Biochemist: This site on the target, a 3-hydroxyacyl-ACP dehydratase FabZ family protein from Crossiella equi, sets an acidic side chain among greasy ones. How does a nanobody cover such a surface without stranding the charge?

The target sequence is: MRGRVRLVSATEKDGGGGTAVATMRVAEDEPVFAGHYPNFPIFPGVCLIDAADQSARAVSAERNQVLRAVEKARFLGAVLPGDDLEITLDWTRQDNTWRYSAAVRSPRGEAAKIQLRYTEEPGQ

The starting nanobody is: EVQLVESGGGLVQAGGSLRLSCAASGSIIGVKFEGWYRQAPGKQRVVVASIMGSGVTIYSNSVKGRFTISRDNAKNTVYLQMNSLKPEDTAVYYCWLLNVSYRQYWGQGTQVTVSS

Here is the predicted structure of the unmutated complex.
Amino acid sequence: MRGRVRLVSATEKDGGGGTAVATMRVAEDEPVFAGHYPNFPIFPGVCLIDAADQSARAVSAERNQVLRAVEKARFLGAVLPGDDLEITLDWTRQDNTWRYSAAVRSPRGEAAKIQLRYTEEPGQ
Amino acid sequence: EVQLVESGGGLVQAGGSLRLSCAASGSIIGVKFEGWYRQAPGKQRVVVASIMGSGVTIYSNSVKGRFTISRDNAKNTVYLQMNSLKPEDTAVYYCWLLNVSYRQYWGQGTQVTVSS
């Protein structure tokens, strides 16, 4: 409903890696703002991790990837109601392991750097 | 609706351990995150540890290596094992749940006091 990402572009590279850009509008009426925080609404950092995960899943829709770790999460700036976010992904593959680096930008600049690790599960 | 009930807080000496529990009940439609925040007097409530619906855990730098979050899905209960406690860990600890519709729920808070 709210917080959904939209894949703008994706480029795959040799060896299973790639890059992508996704966007997300942080709606002013996001339910999470009611308790985070009264009179000073800030989009929670865990919700930026969720946005990065959604973006990684958007570029891997034809793979059965399972999130195994949030390897790094650095929160560098606040994300506010009404912000349009740009999420830049860069990922590499090693065997059955996929690592995504996500850079989240708000209108004020870099808001977060997040690193996610997935493994692919068999289809059967 | 969802109710979160914390237990396990108290007074402990520095270097000691405590285990917090958070039992969830009610209409849980799906969990994105569960976790623990803490608020020291005069300070903002900040995240301590989170566990995603998938089981993936996330820790603040100040507690990495000392605190462990875990979940018992059969009991709808999340735990925070706090080891090597320091006076700086003194705070009210709040259980927190974010569901798949981005609704959040808070527990009542439980006081943890670490004396030197």
């Amino acid at each position: 409903m709210r917080g959904r990402v939209r894949l703008v572009s994706a480029t795959e590279k040799d060896g299973g890696g790639g890059t992508a850009v996704a966007t997300m509008r942080v709606a002013e009426d996001e339910p999470v703002f009611a308790g985070h925080y009264p009179n000073f609404p800030i989009f929670p950092g865990v919700c930026l991790i969720d946005a990065a995960d959604q973006s990684a899943r958007a570029v891997s829709a034809e793979r059965n990837q399972v999130l195994r770790a949030v390897e790094k999460a650095r929160f560098l700036g606040a994300v506010l109601p009404g912000d349009d976010l740009e999420i830049t992904l860069d990922w590499t593959r090693q065997d059955n392991t996929w690592r995504y680096s996500a850079a989240v930008r708000s209108p004020r600049g870099e808001a977060a750097k997040i690193q996610l690790r997935y493994t692919e599960e068999p289809g059967q | 609706e969802v109710q979160l009930v914390e237990s396990g807080g108290g007074l402990v000496q520095a270097g000691g351990s405590l285990r917090l529990s958070c039992a969830a009940s009610g209409s849980i439609i799906g969990v994105k995150f569960e976790g623990w925040y803490r608020q020291a007097p005069g300070k903002q409530r900040v995240v301590v540890a989170s566990i995603m619906g998938s089981g993936v855990t996330i820790y603040s730098n100040s507690v990495k290596g000392r605190f462990t979050i875990s979940r018992d899905n059969a009991k709808n209960t999340v735990y925070l094992q706090m080891n090597s406690l320091k006076p700086e860990d003194t705070a009210v600890y709040y259980c927190w749940l974010l569901n798949v519709s981005y609704r959040q729920y808070w527990g009542q808070g439980t006081q943890v006091t670490v004396s030197s």

Structural biologist: Every structure and binding outcome here is a prediction, with no measured affinity behind it. Numbering runs sequentially along each chain, with no antibody scheme. The binder's CDR1 meets the target's acid, D50, its CDR2 lies against the target's L67 to V70, and its CDR3 reaches from the target's D50 to V32 and G35.

Biochemist: Trial 1 is F33->L in the binder's CDR1, where the ring rests on the target's V46 and D50. What happens?

Structural biologist: It is predicted to destabilize the complex severely. No reliable pose emerges, so I can only infer that leucine fills this space less well than a broad, flat ring. The starting sequence remains the working design.

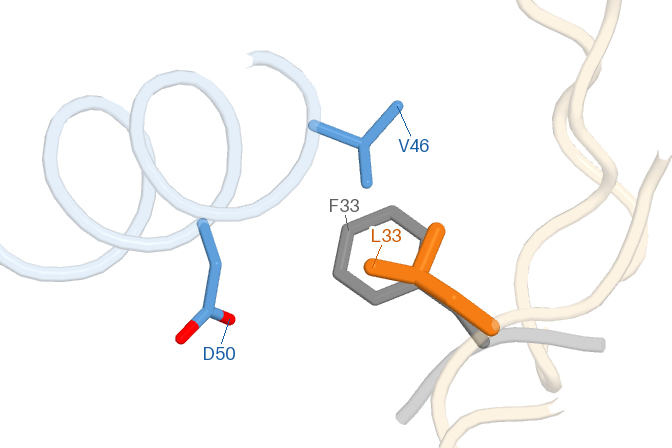
F33->L near the target's V46 and D50, with the old side chain in gray, the new one in orange and target residues in blue. Throughout, dashed lines are the polar contacts of just the one model drawn; the text counts only contacts that most of the models share.

Biochemist: Trial 2 is Y102->L in CDR3. The tyrosine hydrogen-bonds to the target's D50 and Q54, and its backbone pairs with that of the target's V32.

Structural biologist: Predicted binding is reduced, and the tyrosine stays. Leucine keeps the backbone bond, and binder F33 gains contact with target I49, but the bonds to D50 and Q54 vanish. Either the hydroxyl or the ring could be what is missed.

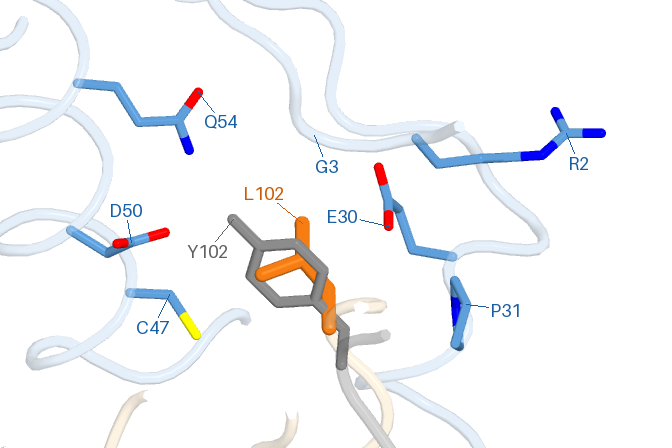
Y102->L with the target's P31, C47, D50 and Q54.

Biochemist: Trial 3 combines K32->R/F33->L/S54->M. Binder K32 forms a salt bridge with target D50, F33 lies on target V46 and D50, and S54 in CDR2 has no consistent partner.

Structural biologist: The set is predicted to impair binding greatly and is dropped. It cannot be placed with confidence. F33->L was damaging enough alone, so we learn little about arginine or methionine.

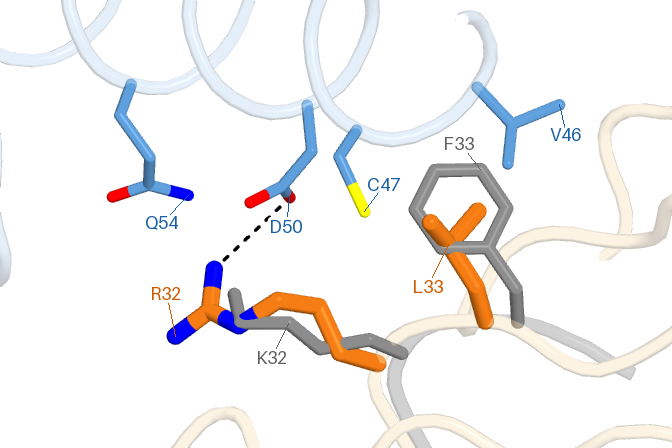
F33->L and K32->R beside the target's V46, C47, D50 and Q54.

Biochemist: What about Y102->F in trial 4? It removes the hydroxyl from the residue bonded to the target's D50 and Q54.

Structural biologist: Predicted binding is essentially unchanged, so the working design keeps tyrosine. Phenylalanine retains the backbone bond to target V32 and nestles against target M1, R2, C47 and D50. Compared with leucine, this suggests that the ring matters more than the hydroxyl.

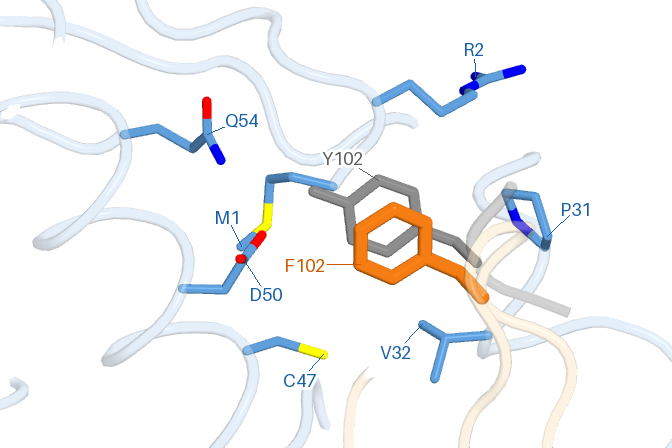
Y102->F among the target's M1, R2, V32, C47 and D50.

Biochemist: Trial 5 is V56->Y in CDR2, where valine sits against the target's L67, R68 and A69.

Structural biologist: A large loss of binding is predicted, and valine stays. There is no trustworthy pose to inspect, but a compact side chain lying against a strand may have no room to grow into a ring.

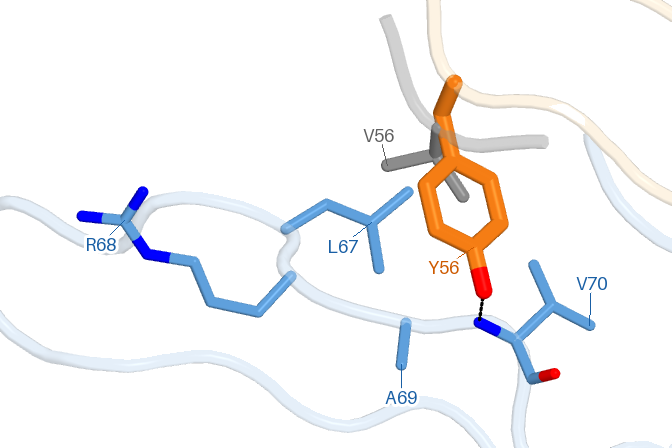
V56->Y by the target's L67, R68, A69 and V70.

Biochemist: Trial 6 brings F33->I/S50->V/Y102->Q. Binder F33 covers target V46 and D50, S50 in CDR2 grazes target V46, and Y102 bonds to target V32, D50 and Q54.

Structural biologist: Together they are predicted to destabilize the complex strongly, and none is kept. The binding mode becomes uncertain. Losing both aromatic rings near target D50 is a plausible cause, though the mutations cannot be separated.

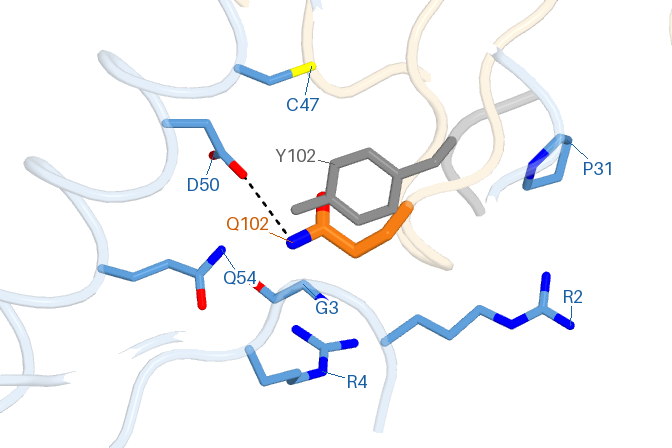
Y102->Q near the target's R4, C47, D50 and Q54.

Biochemist: Trial 7 is K32->L/S101->A/Y102->N. That changes the lysine paired with target D50, a CDR3 serine brushing target P31, and the tyrosine bonded to target V32, D50 and Q54.

Structural biologist: Predicted binding is sharply reduced, so the working design stands. No convincing complex results. The target's acid would lose its countercharge and the neighbouring ring at once, which may be too much.

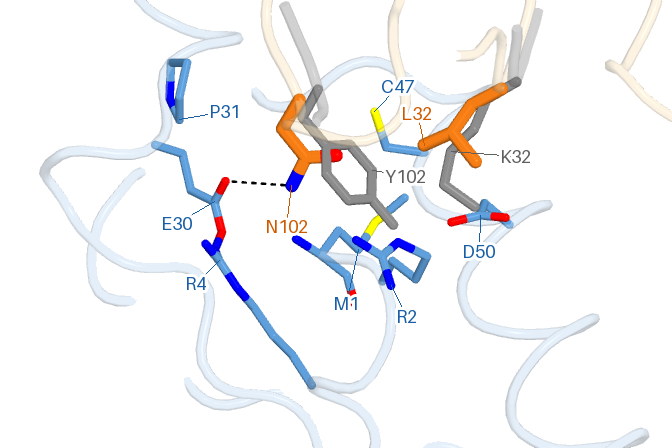
Y102->N and K32->L with the target's E30, P31, C47 and D50.

Biochemist: In trial 8, S54->F changes a CDR2 serine with no lasting hold on the target.

Structural biologist: This is predicted to impair binding heavily and is set aside. Phenylalanine finds no regular partner either, so the contacts do not explain the loss. An exposed hydrophobic ring might disturb the loop.

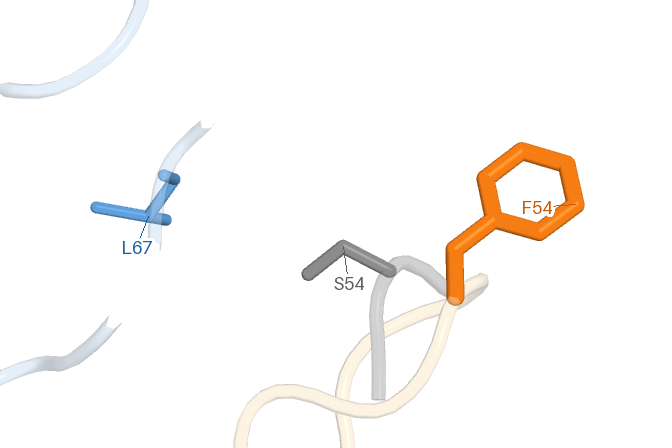
S54->F near the target's L67.

Biochemist: Trial 9 is next door, G53->K. That glycine also makes no persistent contact with the target.

Structural biologist: It is predicted to stabilize the complex, and K53 enters the working design. The lysine makes no stable target contact, although binder Y102 now reaches target F43. Replacing a flexible glycine might settle CDR2, but the contacts give no direct explanation.

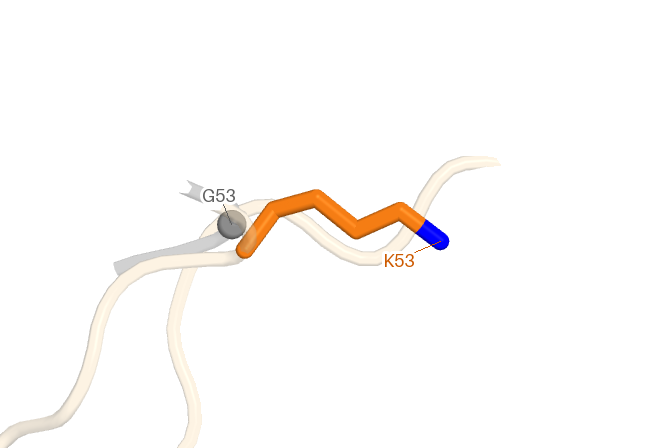
G53->K, with no target residue close enough to be drawn.

Biochemist: Trial 10 is Y102->G. The tyrosine now lies among the target's R4, F43, C47 and D50, with hydrogen bonds to D50 and the V32 backbone.

Structural biologist: Predicted binding is drastically reduced, and we keep tyrosine. The nanobody has no dependable placement. Glycine could still make a backbone bond, but it probably leaves the ring's space empty and loosens CDR3.

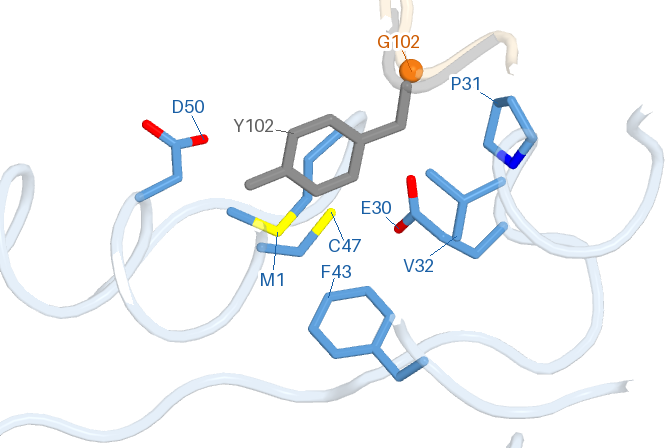
Y102->G with the target's V32, F43, C47 and D50.

Biochemist: Trial 11 is L98->K in CDR3, where leucine only skims the target's V32, V46 and C47.

Structural biologist: The mutation is predicted to destabilize the complex badly and is discarded. Without a credible pose the reason is a guess, but those neighbours are nonpolar, and burying a charge among them would be costly.

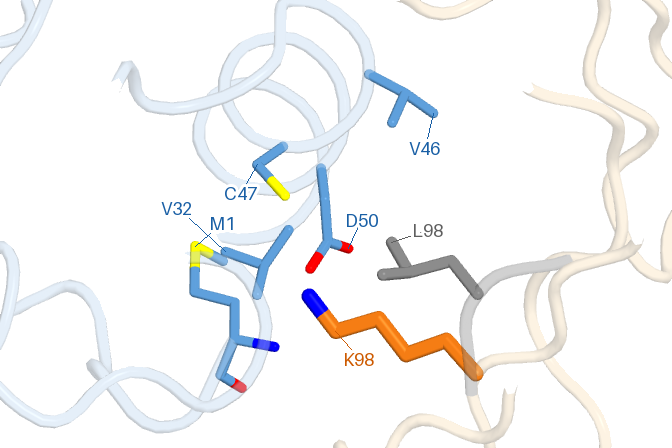
L98->K beside the target's V32, V46, C47 and D50.

Biochemist: Trial 12 is Q104->Y in CDR3. The glutamine leans on target V32 and hydrogen-bonds to its backbone.

Structural biologist: Predicted binding is improved, so Y104 joins K53 in the working design. Tyrosine gives up that bond but spreads over target V32, H36 and P44, while binder W106 gains a hydrogen bond to the backbone of target G35. Some packing by binder K32 and Y102 is lost. Covering this patch with a less polar side chain seems to outweigh the losses.

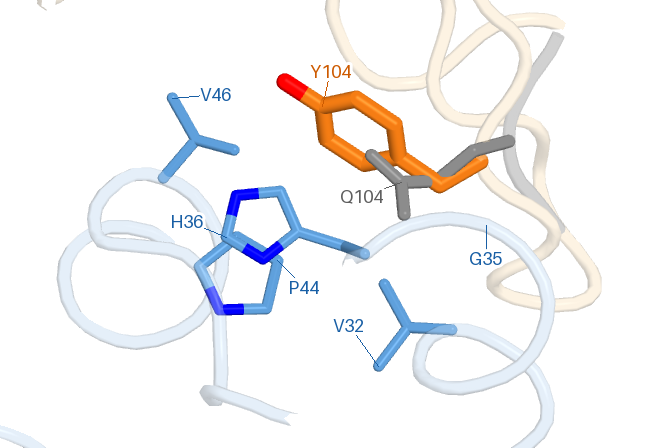
Q104->Y against the target's V32, G35, H36 and P44.

Biochemist: Trial 13 is F33->L/S101->T/Y104->F. Binder F33 currently touches target V46, I49 and D50, S101 grazes target P31, and Y104 covers target V32, H36 and P44.

Structural biologist: These are predicted to impair binding severely and are not carried forward. F104 keeps the tyrosine's partners, T101 only brushes target M1 and P31, and binder K32 regains packing against target D50. L33, however, holds only target V46. That shrunken footprint is the likeliest cause, given trial 1.

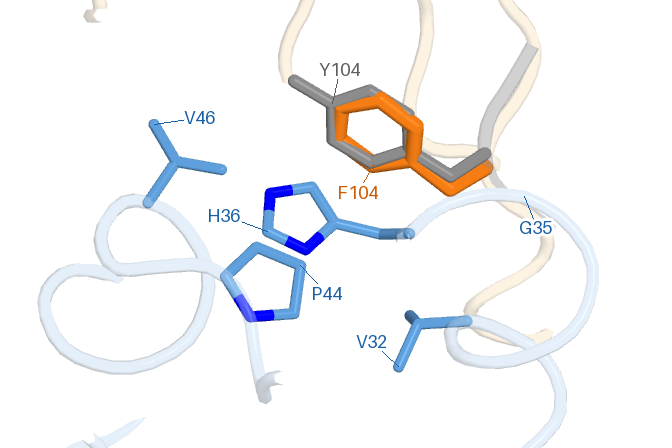
Y104->F with the target's V32, H36 and P44.

Biochemist: Trial 14 changes CDR3 with S101->W/Y102->K/Y104->T. The serine is at the edge of target P31, Y102 bonds to target V32, D50 and Q54, and Y104 rests on target V32, H36 and P44.

Structural biologist: Predicted binding falls steeply, leaving the working design as it is. Tryptophan still hardly reaches P31. Lysine keeps the backbone bond and forms a salt bridge with target E30, but abandons D50 and Q54. Threonine touches only V32, and binder W106 loses target Y37. The new ion pair apparently cannot make up for the lost packing.

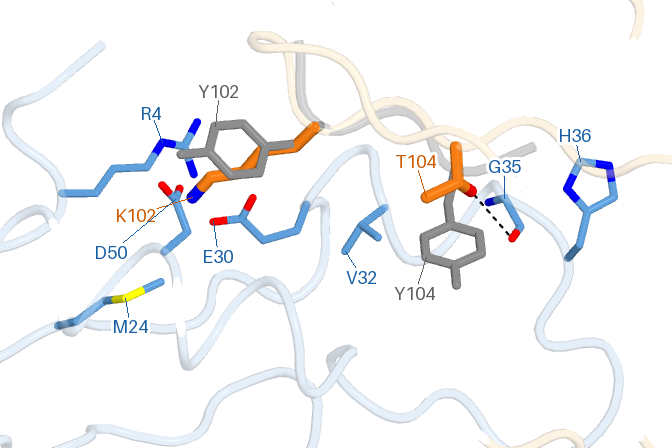
Y102->K and Y104->T near the target's E30, V32, H36 and D50.

Biochemist: Trial 15 is K32->E, reversing the charge of the CDR1 residue that pairs with target D50.

Structural biologist: It is predicted to destabilize the complex, so lysine remains. Glutamate puts a negative charge close to the target's aspartate, and repulsion is the likely cost. Binder V56, L98 and Y102 gain some packing, but Y104 loses target P44 and W106 loses target G35 and Y37.

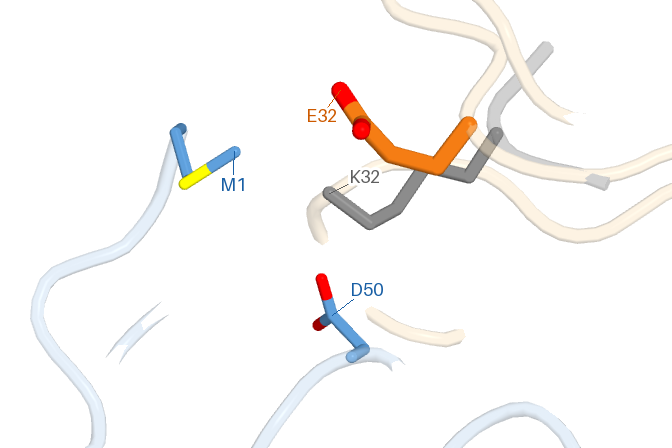
K32->E with the target's M1 and D50.

Biochemist: Trial 16 is Y102->I, again replacing the tyrosine bonded to the target's V32, D50 and Q54.

Structural biologist: Predicted binding is greatly reduced, and the mutation is rejected. Isoleucine keeps the backbone bond and touches target M1 and V32, but leaves D50 and Q54, while binder R103 slips off target P31. As with leucine, hydrophobicity alone seems no substitute for the ring's shape.

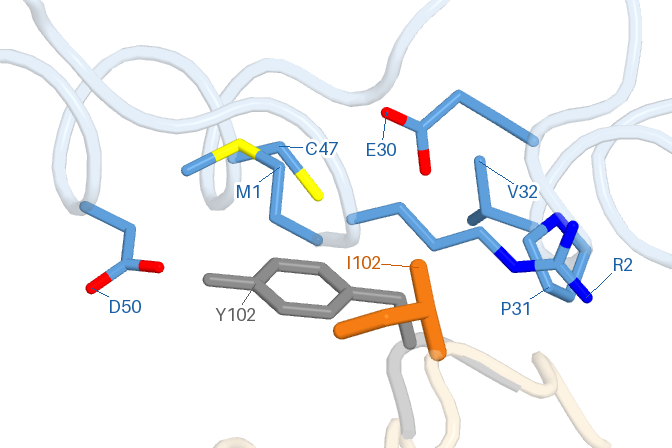
Y102->I among the target's M1, P31, V32 and D50.

Biochemist: Trial 17 is I58->T/S101->A/Y102->L. I58 in CDR2 rests on target V70, S101 skims target P31, and Y102 has its bonds to target V32, D50 and Q54.

Structural biologist: The combination is predicted to impair binding markedly and is dropped. Its pose is unresolved. Y102->L was already unfavorable, and a smaller, more polar neighbour for V70 may add to the damage, though that is not isolated.

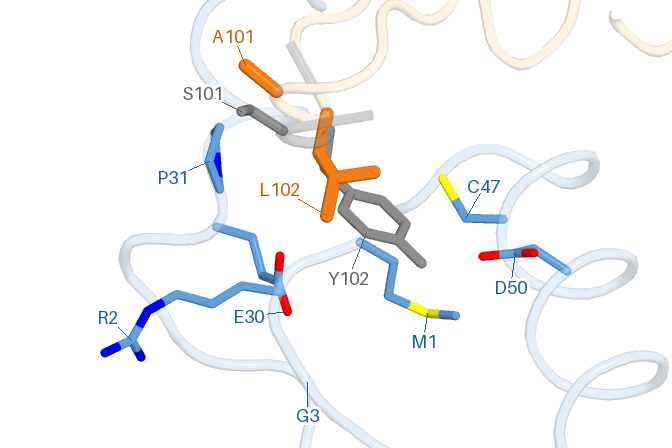
Y102->L and S101->A near the target's E30, P31, C47 and D50.

Biochemist: Trial 18 is S50->D/I58->Y/Y102->W. Binder S50 lightly contacts target V46, I58 lies on target V70, and Y102 bonds to target V32, D50 and Q54.

Structural biologist: A large destabilization is predicted, so none is adopted. No pose is reliable enough to read. The bulkier side chains at binder positions 58 and 102 may crowd the interface, but no single mutation can be blamed.

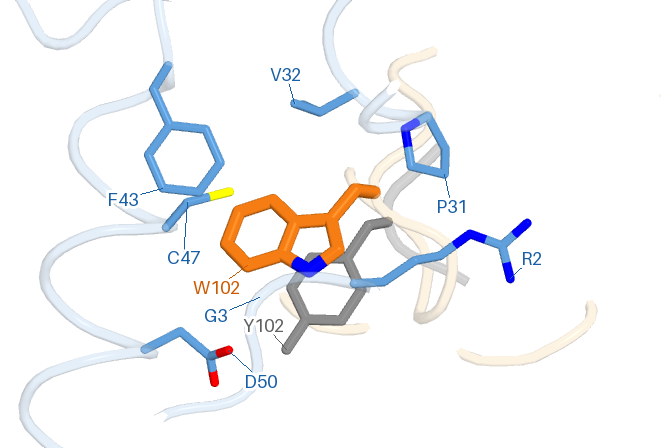
Y102->W laid onto the earlier design's pose, with the target's V32, F43, C47 and D50.

Biochemist: Trial 19 is S50->D/W96->Y/Y104->I. Binder S50 grazes target V46, W96 in CDR3 presses on that same valine, and Y104 covers target V32, H36 and P44.

Structural biologist: The set is predicted to improve binding and becomes the working design. The binder's new D50 sits against target V46, while Y96 only brushes it. I104 fits against target V32, G35 and H36. Binder K32 regains packing with target D50, binder R45 meets target Y37, and binder Y102 reaches target F43. The surfaces may settle together better, but the credit belongs to the whole set. The aspartate also appeared in trial 18, so its own contribution is unclear.

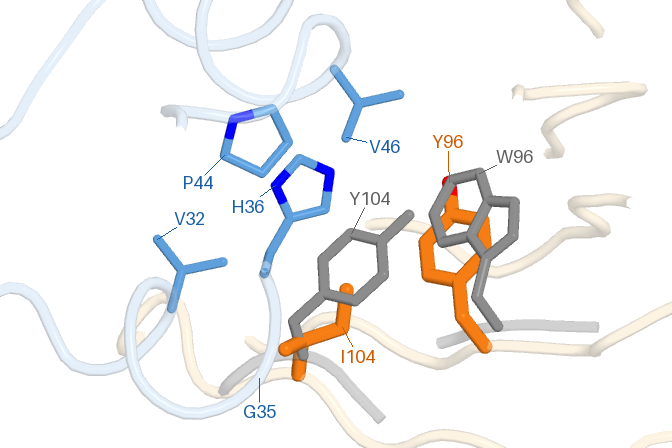
Y104->I and W96->Y with the target's V32, G35, H36 and V46.

Biochemist: Which design is best overall?

Structural biologist: That one, with far better predicted binding than the start and a confidently modelled interface. Relative to the start it carries S50->D/G53->K/W96->Y/Q104->I.

Its sequence is: EVQLVESGGGLVQAGGSLRLSCAASGSIIGVKFEGWYRQAPGKQRVVVADIMKSGVTIYSNSVKGRFTISRDNAKNTVYLQMNSLKPEDTAVYYCYLLNVSYRIYWGQGTQVTVSS

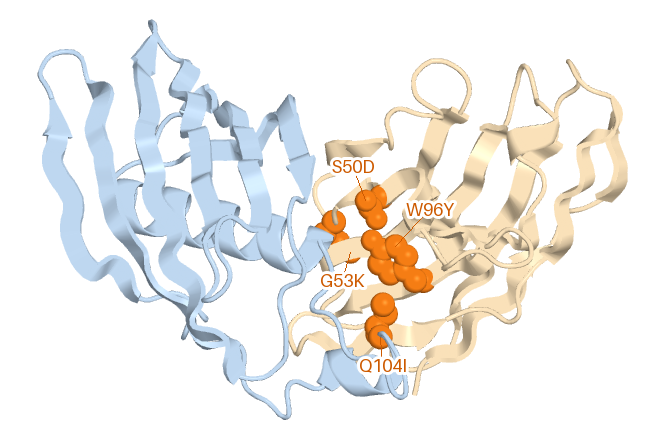
The final complex, with the target in pale blue, the binder in pale orange and side chains that differ from the start as orange spheres.

Biochemist: So what does this target want from a binder?

Structural biologist: The predictions favor a positive charge and aromatic rings around target D50: binder K32 for the salt bridge, F33 over target V46, and tyrosine or phenylalanine at 102, with its backbone bonded to target V32. At binder position 104 they favor tyrosine, or isoleucine alongside D50 and Y96, covering target V32 and H36, with binder W106 nearby on target G35 to Y37. The binder's M52, V56 and I58 provide nonpolar cover along target L67 to V70, and K53 appears to help indirectly.

They disfavor an acid at binder position 32, leucine at 33, aliphatic residues or glycine at 102, lysine at the nonpolar position 98, and the large rings tried at 54 and 56.